# Swaps in a minibinder against the bacterial toxin RelE

The surface covered by this 88-residue minibinder was mostly helical, with a strand along one edge, and it mixed hydrophobic side chains with charged ones. It belongs to RelE, the toxin of a bacterial addiction module.

Target sequence: MELVVLKQAKRELKDAPKDIIEDVFALFDDLMAGKNLSMPISRPLPSIAKGLHELRLSGRSGEFRVFYVVRIEDAIYVLHATQKKKQELDRRTSDLLRLRIRSIGL

Starting binder: MSEELRALFRRVYAFGKRARAAGASEEERQRFIEELSEELRRNFPELANSDDPLFDAFASAVVILSMEPDADRGLAEKMLRIYRELRR

Here is the predicted structure of the unmutated complex.
């Protein structure tokens, strides 16, 4: 599978702690291999967009979230990565994800 | 990729294969990560920076994942592609 990481998501990932980045390598490897990730590791977010998922990563500094969308043509777009600040997604995050999804030309 | 780097990655694959078959202690794993990191910094300076957490995570991930049951000879090359993409 093709993996595409948006520039904004690259910047956000570079700010992550080393142990989070190590997990990112493993999860990207799994995604590129076409492995199905499921709850609780990967949570679908269909209310925001079709094919959108949230990866939940645990590190020494707390939890990190990585958002990606799976397209029908077997491409994966990594949209956003951030430290977990709240249990539920807020409107700012939802709007950001919708904007970045539009930027990849669905 | 240079033949020298490919030879290094073959050594990582060999380590993972042995670790799957016979086990490896945490100390042995950590020593191999440190040796890989040092060799990459010494022989491939364009890939490495001593203060780069992305590079350190790459080196750790290559070794740790080589110990997984489904690891193959292409693992290190895939990790290098991910590393280069994130680094860009």
């Amino acid at each position: 599978m093709e993996l595409v990481v948006l520039k904004q998501a690259k910047r956000e990932l570079k700010d992550a702690p080393k142990d989070i980045i190590e997990d990112v390598f493993a999860l990207f490897d799994d995604l590129m291999a076409g492995k199905n990730l499921s709850m609780p590791i990967s949570r679908p977010l269909p209310s925001i967009a079709k094919g959108l998922h949230e990866l939940r990563l645990s590190g020494r500094s707390g939890e990190f979230r990585v958002f990606y969308v799976v397209r029908i043509e077997d491409a994966i777009y990594v949209l956003h990565a951030t430290q977990k600040k709240k249990q539920e997604l807020d409107r700012r995050t939802s709007d950001l994800l919708r904007l970045r999804i539009r930027s990849i030309g669905l | 990729m240079s033949e020298e780097l490919r030879a290094l990655f073959r050594r990582v694959y060999a380590f993972g294969k042995r670790a799957r078959a016979a086990g490896a202690s945490e100390e042995e794993r950590q020593r191999f990560i440190e040796e890989l990191s040092e060799e990459l910094r010494r022989n491939f300076p364009e890939l490495a920076n001593s203060d780069d957490p992305l590079f350190d995570a790459f080196a750790s991930a290559v070794v740790i994942l080589s110990m997984e049951p489904d690891a193959d000879r292409g693992l290190a090359e895939k990790m290098l592609r991910i590393y280069r993409e994130l680094r860009r």

The binder's third and fourth helices lay across target I21, F25, A26, F28 and M32 and reached V5 on the strand. Nearby were the target's acidic E22, D23, D29 and D30 and its basic K10, K18 and K35. All structures and outcomes here came from a prediction model, and real binding may differ.

## Round 1: A61->L

Binder A61, in helix 3, rested against target F25. With leucine there, the model judged the design far less likely to bind than the start. It found no reliable placement for the binder, probably because there was little room for more than a methyl group against the ring.

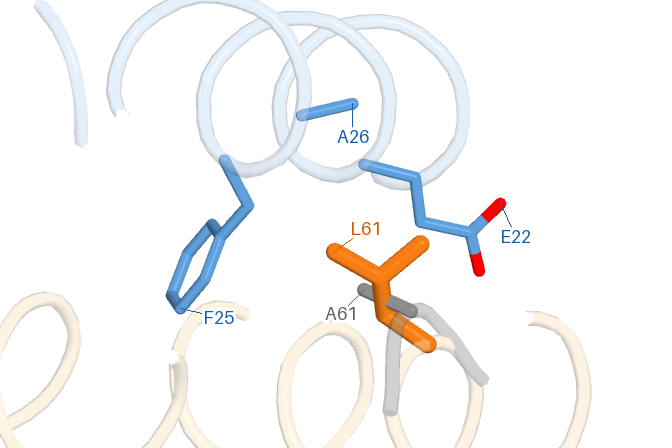
A61->L with the old side chain in gray, the new one in orange, and target E22, F25 and A26 in blue. The close-ups each come from a single predicted structure, whose polar contacts are dashed; the text counts only contacts that most of the models share.

## Round 2: L40->A

L40, in binder helix 2, had no consistent contact with the target. Trimming it to alanine made predicted binding less likely. A40 also stayed clear of RelE, but binder A57 lost its contact with target E22, so the leucine may have supported the binding helix from within the fold.

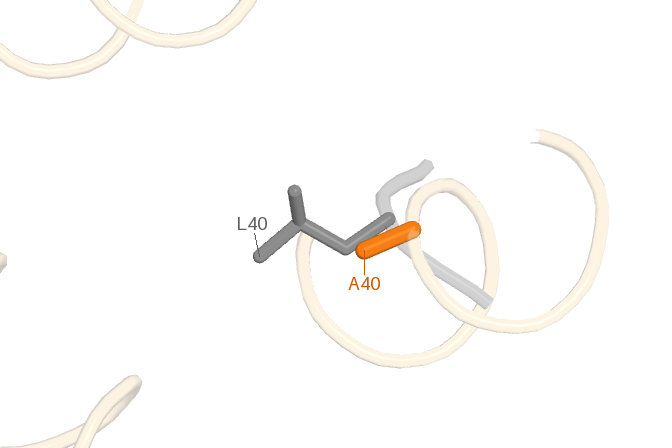
L40->A, with no target residue near enough to draw.

## Round 3: A57->W

In helix 3, binder A57 nestled among target I21, E22 and F25. The tryptophan variant was much less likely to bind, by the model. No dependable complex emerged, suggesting that the indole was too bulky for the site.

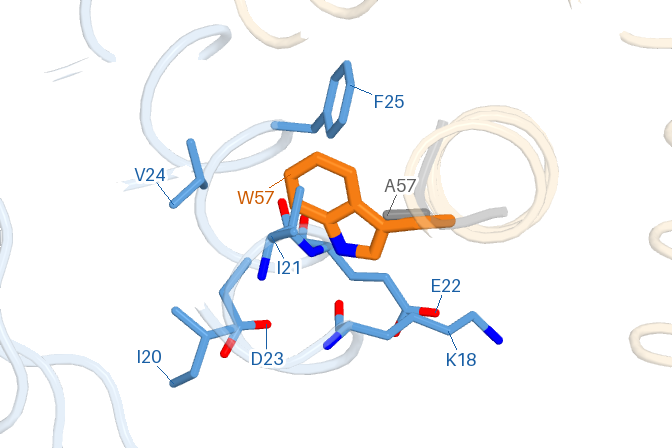
A57->W laid onto the earlier design's pose, near target K18, I21, E22 and F25.

## Round 4: A57->F

Phenylalanine replaced the same alanine, against target I21, E22 and F25. The computed chance of binding fell steeply. The binder's position again became uncertain, as though even a single ring crowded the helices apart.

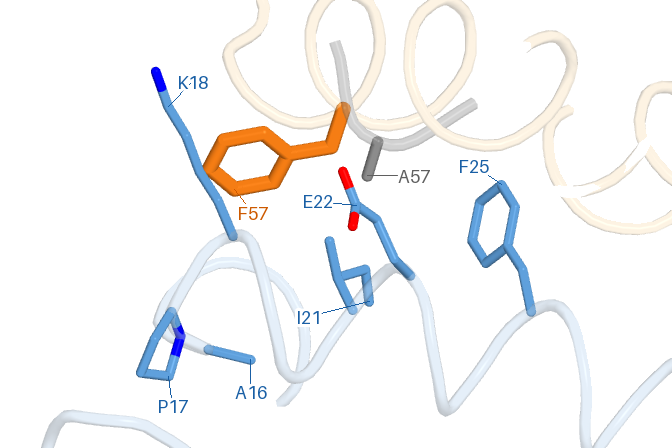
A57->F beside target K18, I21, E22 and F25.

## Round 5: I64->R

Binder I64, also in helix 3, made no lasting target contact. Arginine made the design more likely to bind in the model, and it became the running best. R64 formed salt bridges with target E22 and D23, lay against E22 and hydrogen-bonded to its backbone. A long, positive side chain apparently engaged acids that isoleucine could not.

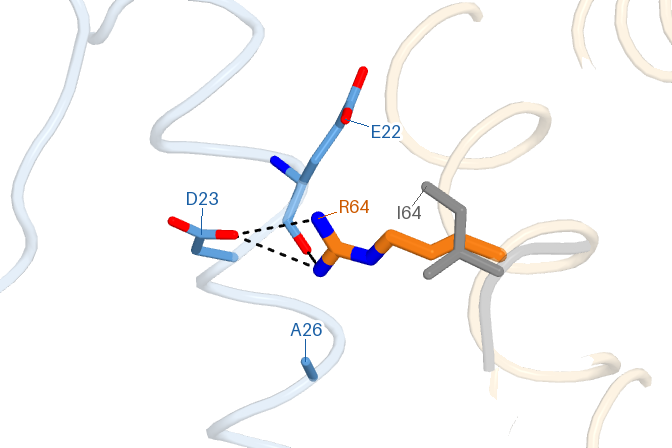
I64->R with target E22, D23 and A26.

## Round 6: S60->D

Binder S60 touched target E22 and hydrogen-bonded to it. With aspartate, binding was predicted to be far less likely than for the running best. D60 still touched E22, but now set one negative charge beside another, and binder R64 lost its salt bridge to target D23. Repulsion in place of a hydrogen bond was the likely cause.

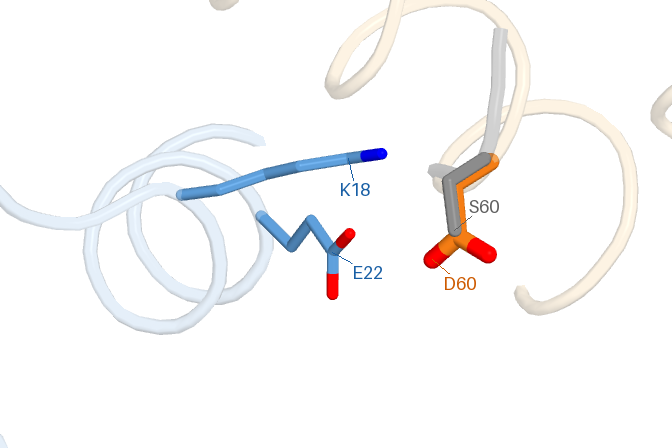
S60->D next to target K18 and E22.

## Round 7: A57->Y

In the running best, binder A57 contacted only target I21. Tyrosine sharply lowered the modelled likelihood of binding. The binder could not be placed with confidence, consistent with the crowding inferred for the other rings.

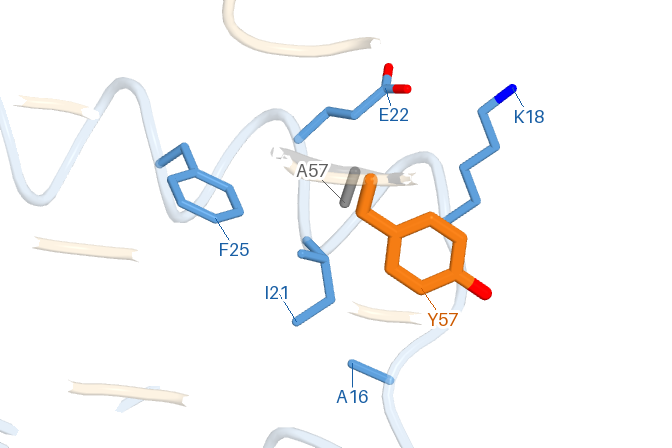
A57->Y among target K18, I21, E22 and F25.

## Round 8: L86->P

Near the end of helix 4, binder L86 leaned on target V5 and F25. The model rated the proline variant far less likely to bind and gave it no trustworthy pose. Proline lacks leucine's hydrophobic reach and may also have distorted the helix.

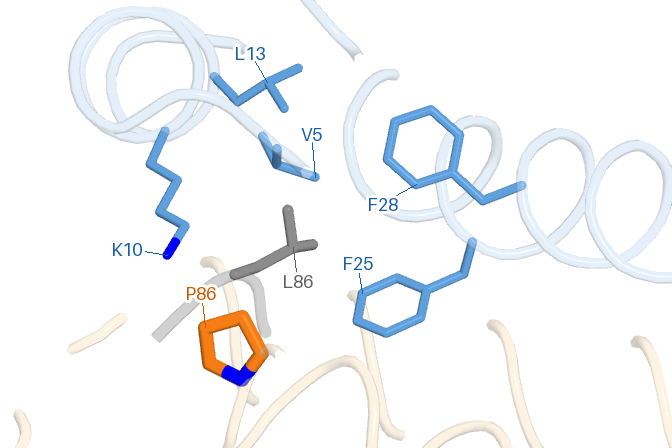
L86->P laid onto the earlier design's pose, with target V5, L13, F25 and F28.

## Round 9: L86->A

The same leucine, spanning target V5 and F25, was swapped for alanine. Predicted binding became much less likely, with no well-defined complex. Since alanine suits helices, the missing hydrophobic bulk seemed enough to explain both this result and the proline one.

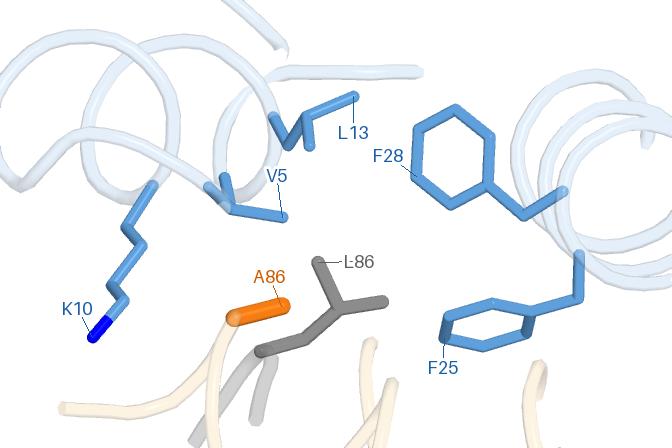
L86->A facing target V5, L13, F25 and F28.

## Round 10: L65->K

Binder L65, in helix 3, lay on target A26. The lysine variant came out of the model more likely to bind and was carried forward along with R64. K65 kept the A26 contact, lay along target D29 and formed salt bridges with D29 and D30. These gains presumably outweighed its closeness to target K35 and the loss of hydrogen bonds from binder S60 and R64 to target E22.

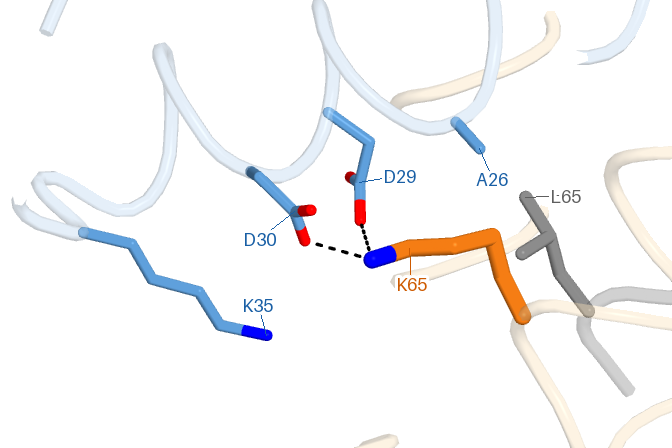
L65->K with target A26, D29, D30 and K35.

## Round 11: E68->V

E68, in a binder loop, formed a salt bridge with target K35 while sitting near the like-charged D30. Valine left the design far less likely to bind, according to the model. V68 had no regular target contact, binder M79 lost target D29, and binder L54 picked up target I21. The lost bridge may have mattered more than the relieved repulsion, or valine may have reshaped the loop.

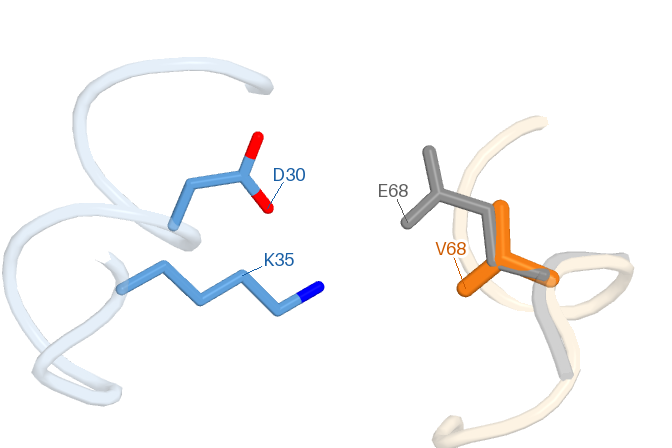
E68->V near target D30 and K35.

## Round 12: F58->W

Binder F58, in helix 3, met the ring of target F25. With tryptophan, the modelled chance of binding was about the same, and the swap was not kept. W58 still touched F25, although binder L54 no longer did, so a larger aromatic seemed to be tolerated.

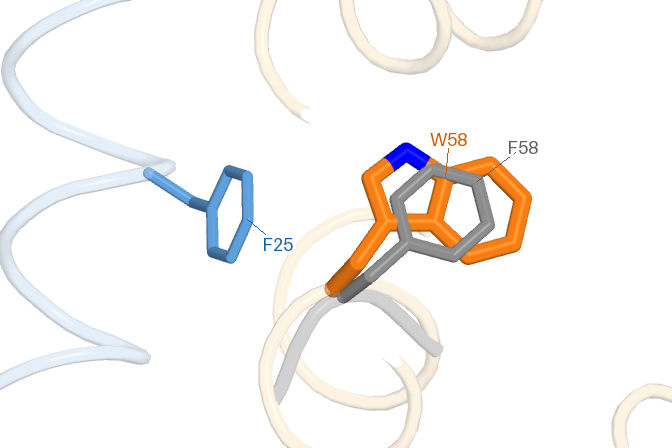
F58->W beside target F25.

## Round 13: E38->R

Binder E38 sat in helix 2, outside the interface. Reversing its charge left the design about as likely to bind in the model, and glutamate stayed. R38 did not engage the target either, which probably explains the indifference. At target K10, binder R88 gained a backbone hydrogen bond while binder E85 lost its packing.

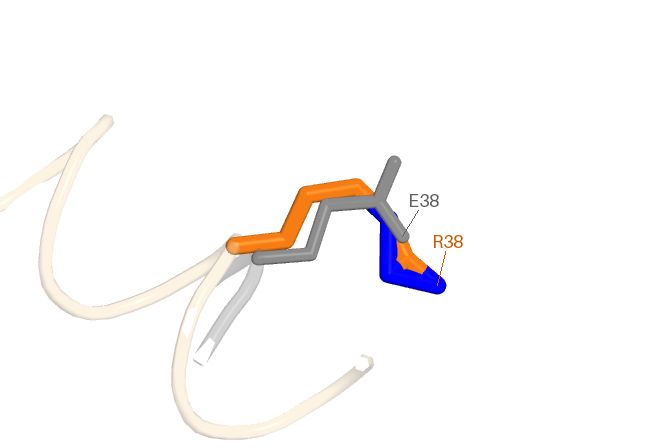
E38->R, with no target residue within drawing range.

## Round 14: K78->R

In helix 4 of the running best, K78 only grazed target D29. Arginine raised the predicted likelihood of binding and was kept with R64 and K65. R78 formed a salt bridge with D29 and lay across target M32 and A33, while binder R81 gained contact with M32 and binder E85 with target V4. E85 lost its salt bridge to target K10, but arginine's reach and broad, flat tip plausibly more than compensated.

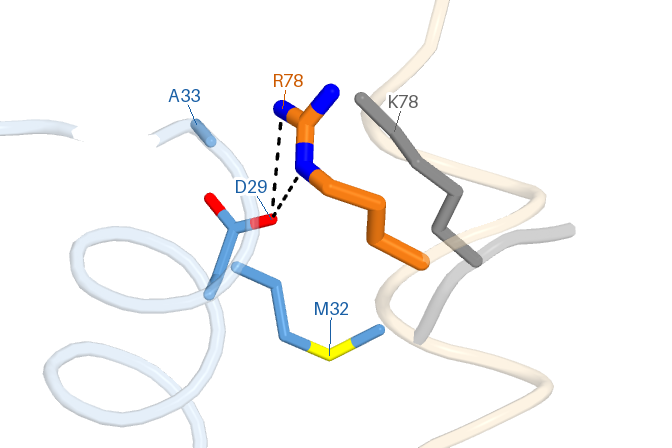
K78->R with target D29, M32 and A33.

## Round 15: F58->L

Binder F58, against target F25, was changed to leucine. The model found this design less likely to bind. L58 still reached F25, and binder L54 lost that contact. Tryptophan had cost the same L54 contact without harm, so the missing aromatic ring was the likelier explanation.

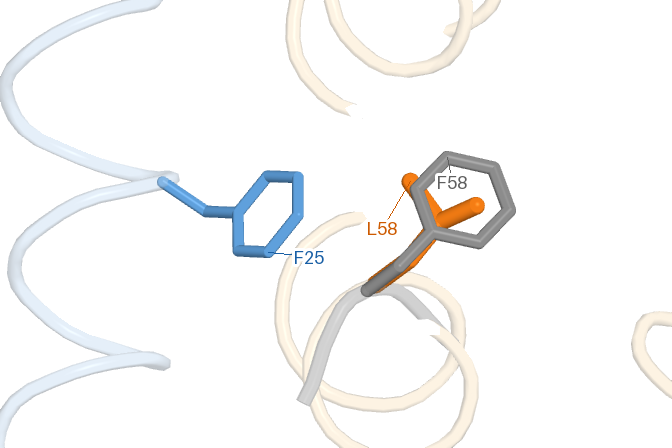
F58->L beside target F25.

## Round 16: R78->N

Binder R78 paired with target D29 and covered M32 and A33. Asparagine made binding less likely by the model's estimate. N78 retained only M32, and binder E85 lost target V4. A short, neutral side chain apparently could not replace arginine's charge and reach.

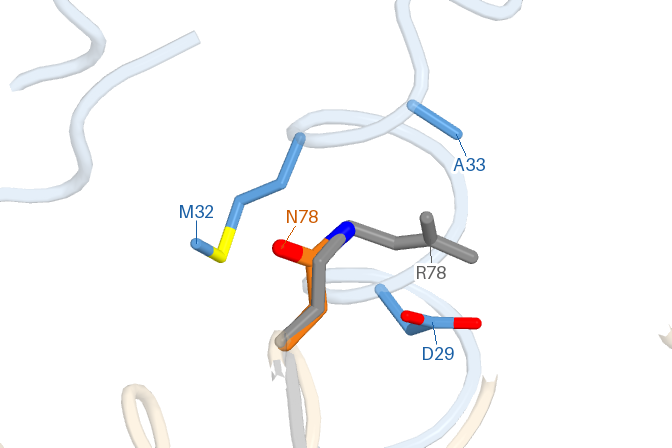
R78->N near target D29, M32 and A33.

## Round 17: L86->Y

Tyrosine took the place of binder L86, between target V5 and F25. The computed likelihood of binding dropped a long way. Y86 kept F25 but touched target L13 instead of V5. Together with proline and alanine, this suggested a site fitted to leucine's size and shape.

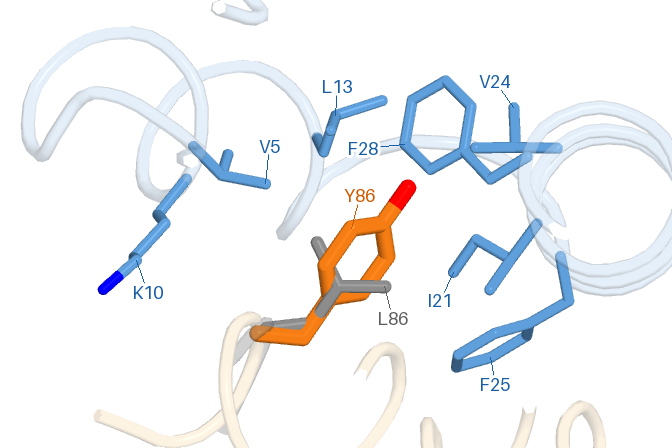
L86->Y among target V5, L13, F25 and F28.

## Round 18: A57->W

Tryptophan again replaced binder A57, which touched target I21, E22 and F25, this time with R64, K65 and R78 present. The variant was far less likely to bind, by the model. A pose was now obtained, but W57 lay against target K18 and I21, having left E22 and F25, and binder E68 no longer sat near target D30. The indole probably still could not fit where the methyl had.

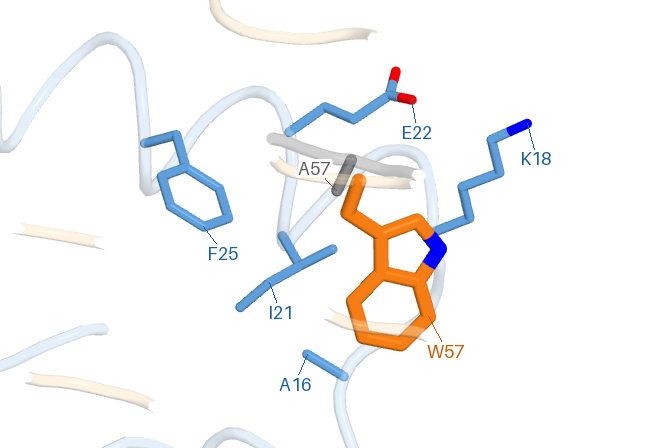
A57->W with target K18, I21, E22 and F25.

## The best design and what RelE wants from a binder

The best design carried I64->R, L65->K and K78->R. Its interface was confidently predicted, and the model rated it far more likely to bind than the start.

Final binder: MSEELRALFRRVYAFGKRARAAGASEEERQRFIEELSEELRRNFPELANSDDPLFDAFASAVVRKSMEPDADRGLAERMLRIYRELRR

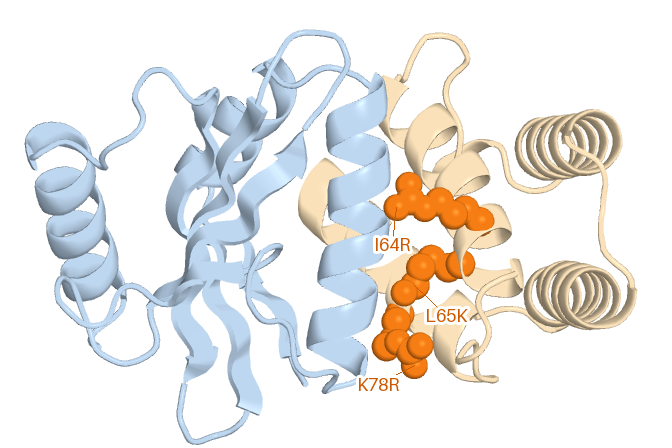
The final complex, with the target pale blue, the binder pale orange and side chains that differ from the start as orange spheres.

The predictions favored a close hydrophobic fit around target F25, supplied by binder L54, A57, F58, A61, M79, I82, Y83 and L86. Among the variants tried, that meant alanine at 57 and 61, an aromatic ring at 58 and leucine at 86, with L40 retained away from the interface.

Around that core, they favored long, positive side chains at binder positions 64, 65 and 78, facing target E22, D23, D29 and D30, along with serine at 60 and glutamate at 68 in the binder. They argued against bulk at 57 or 61, a negative charge at 60, valine at 68, a short neutral residue at 78, and either shrinking or enlarging the leucine at 86.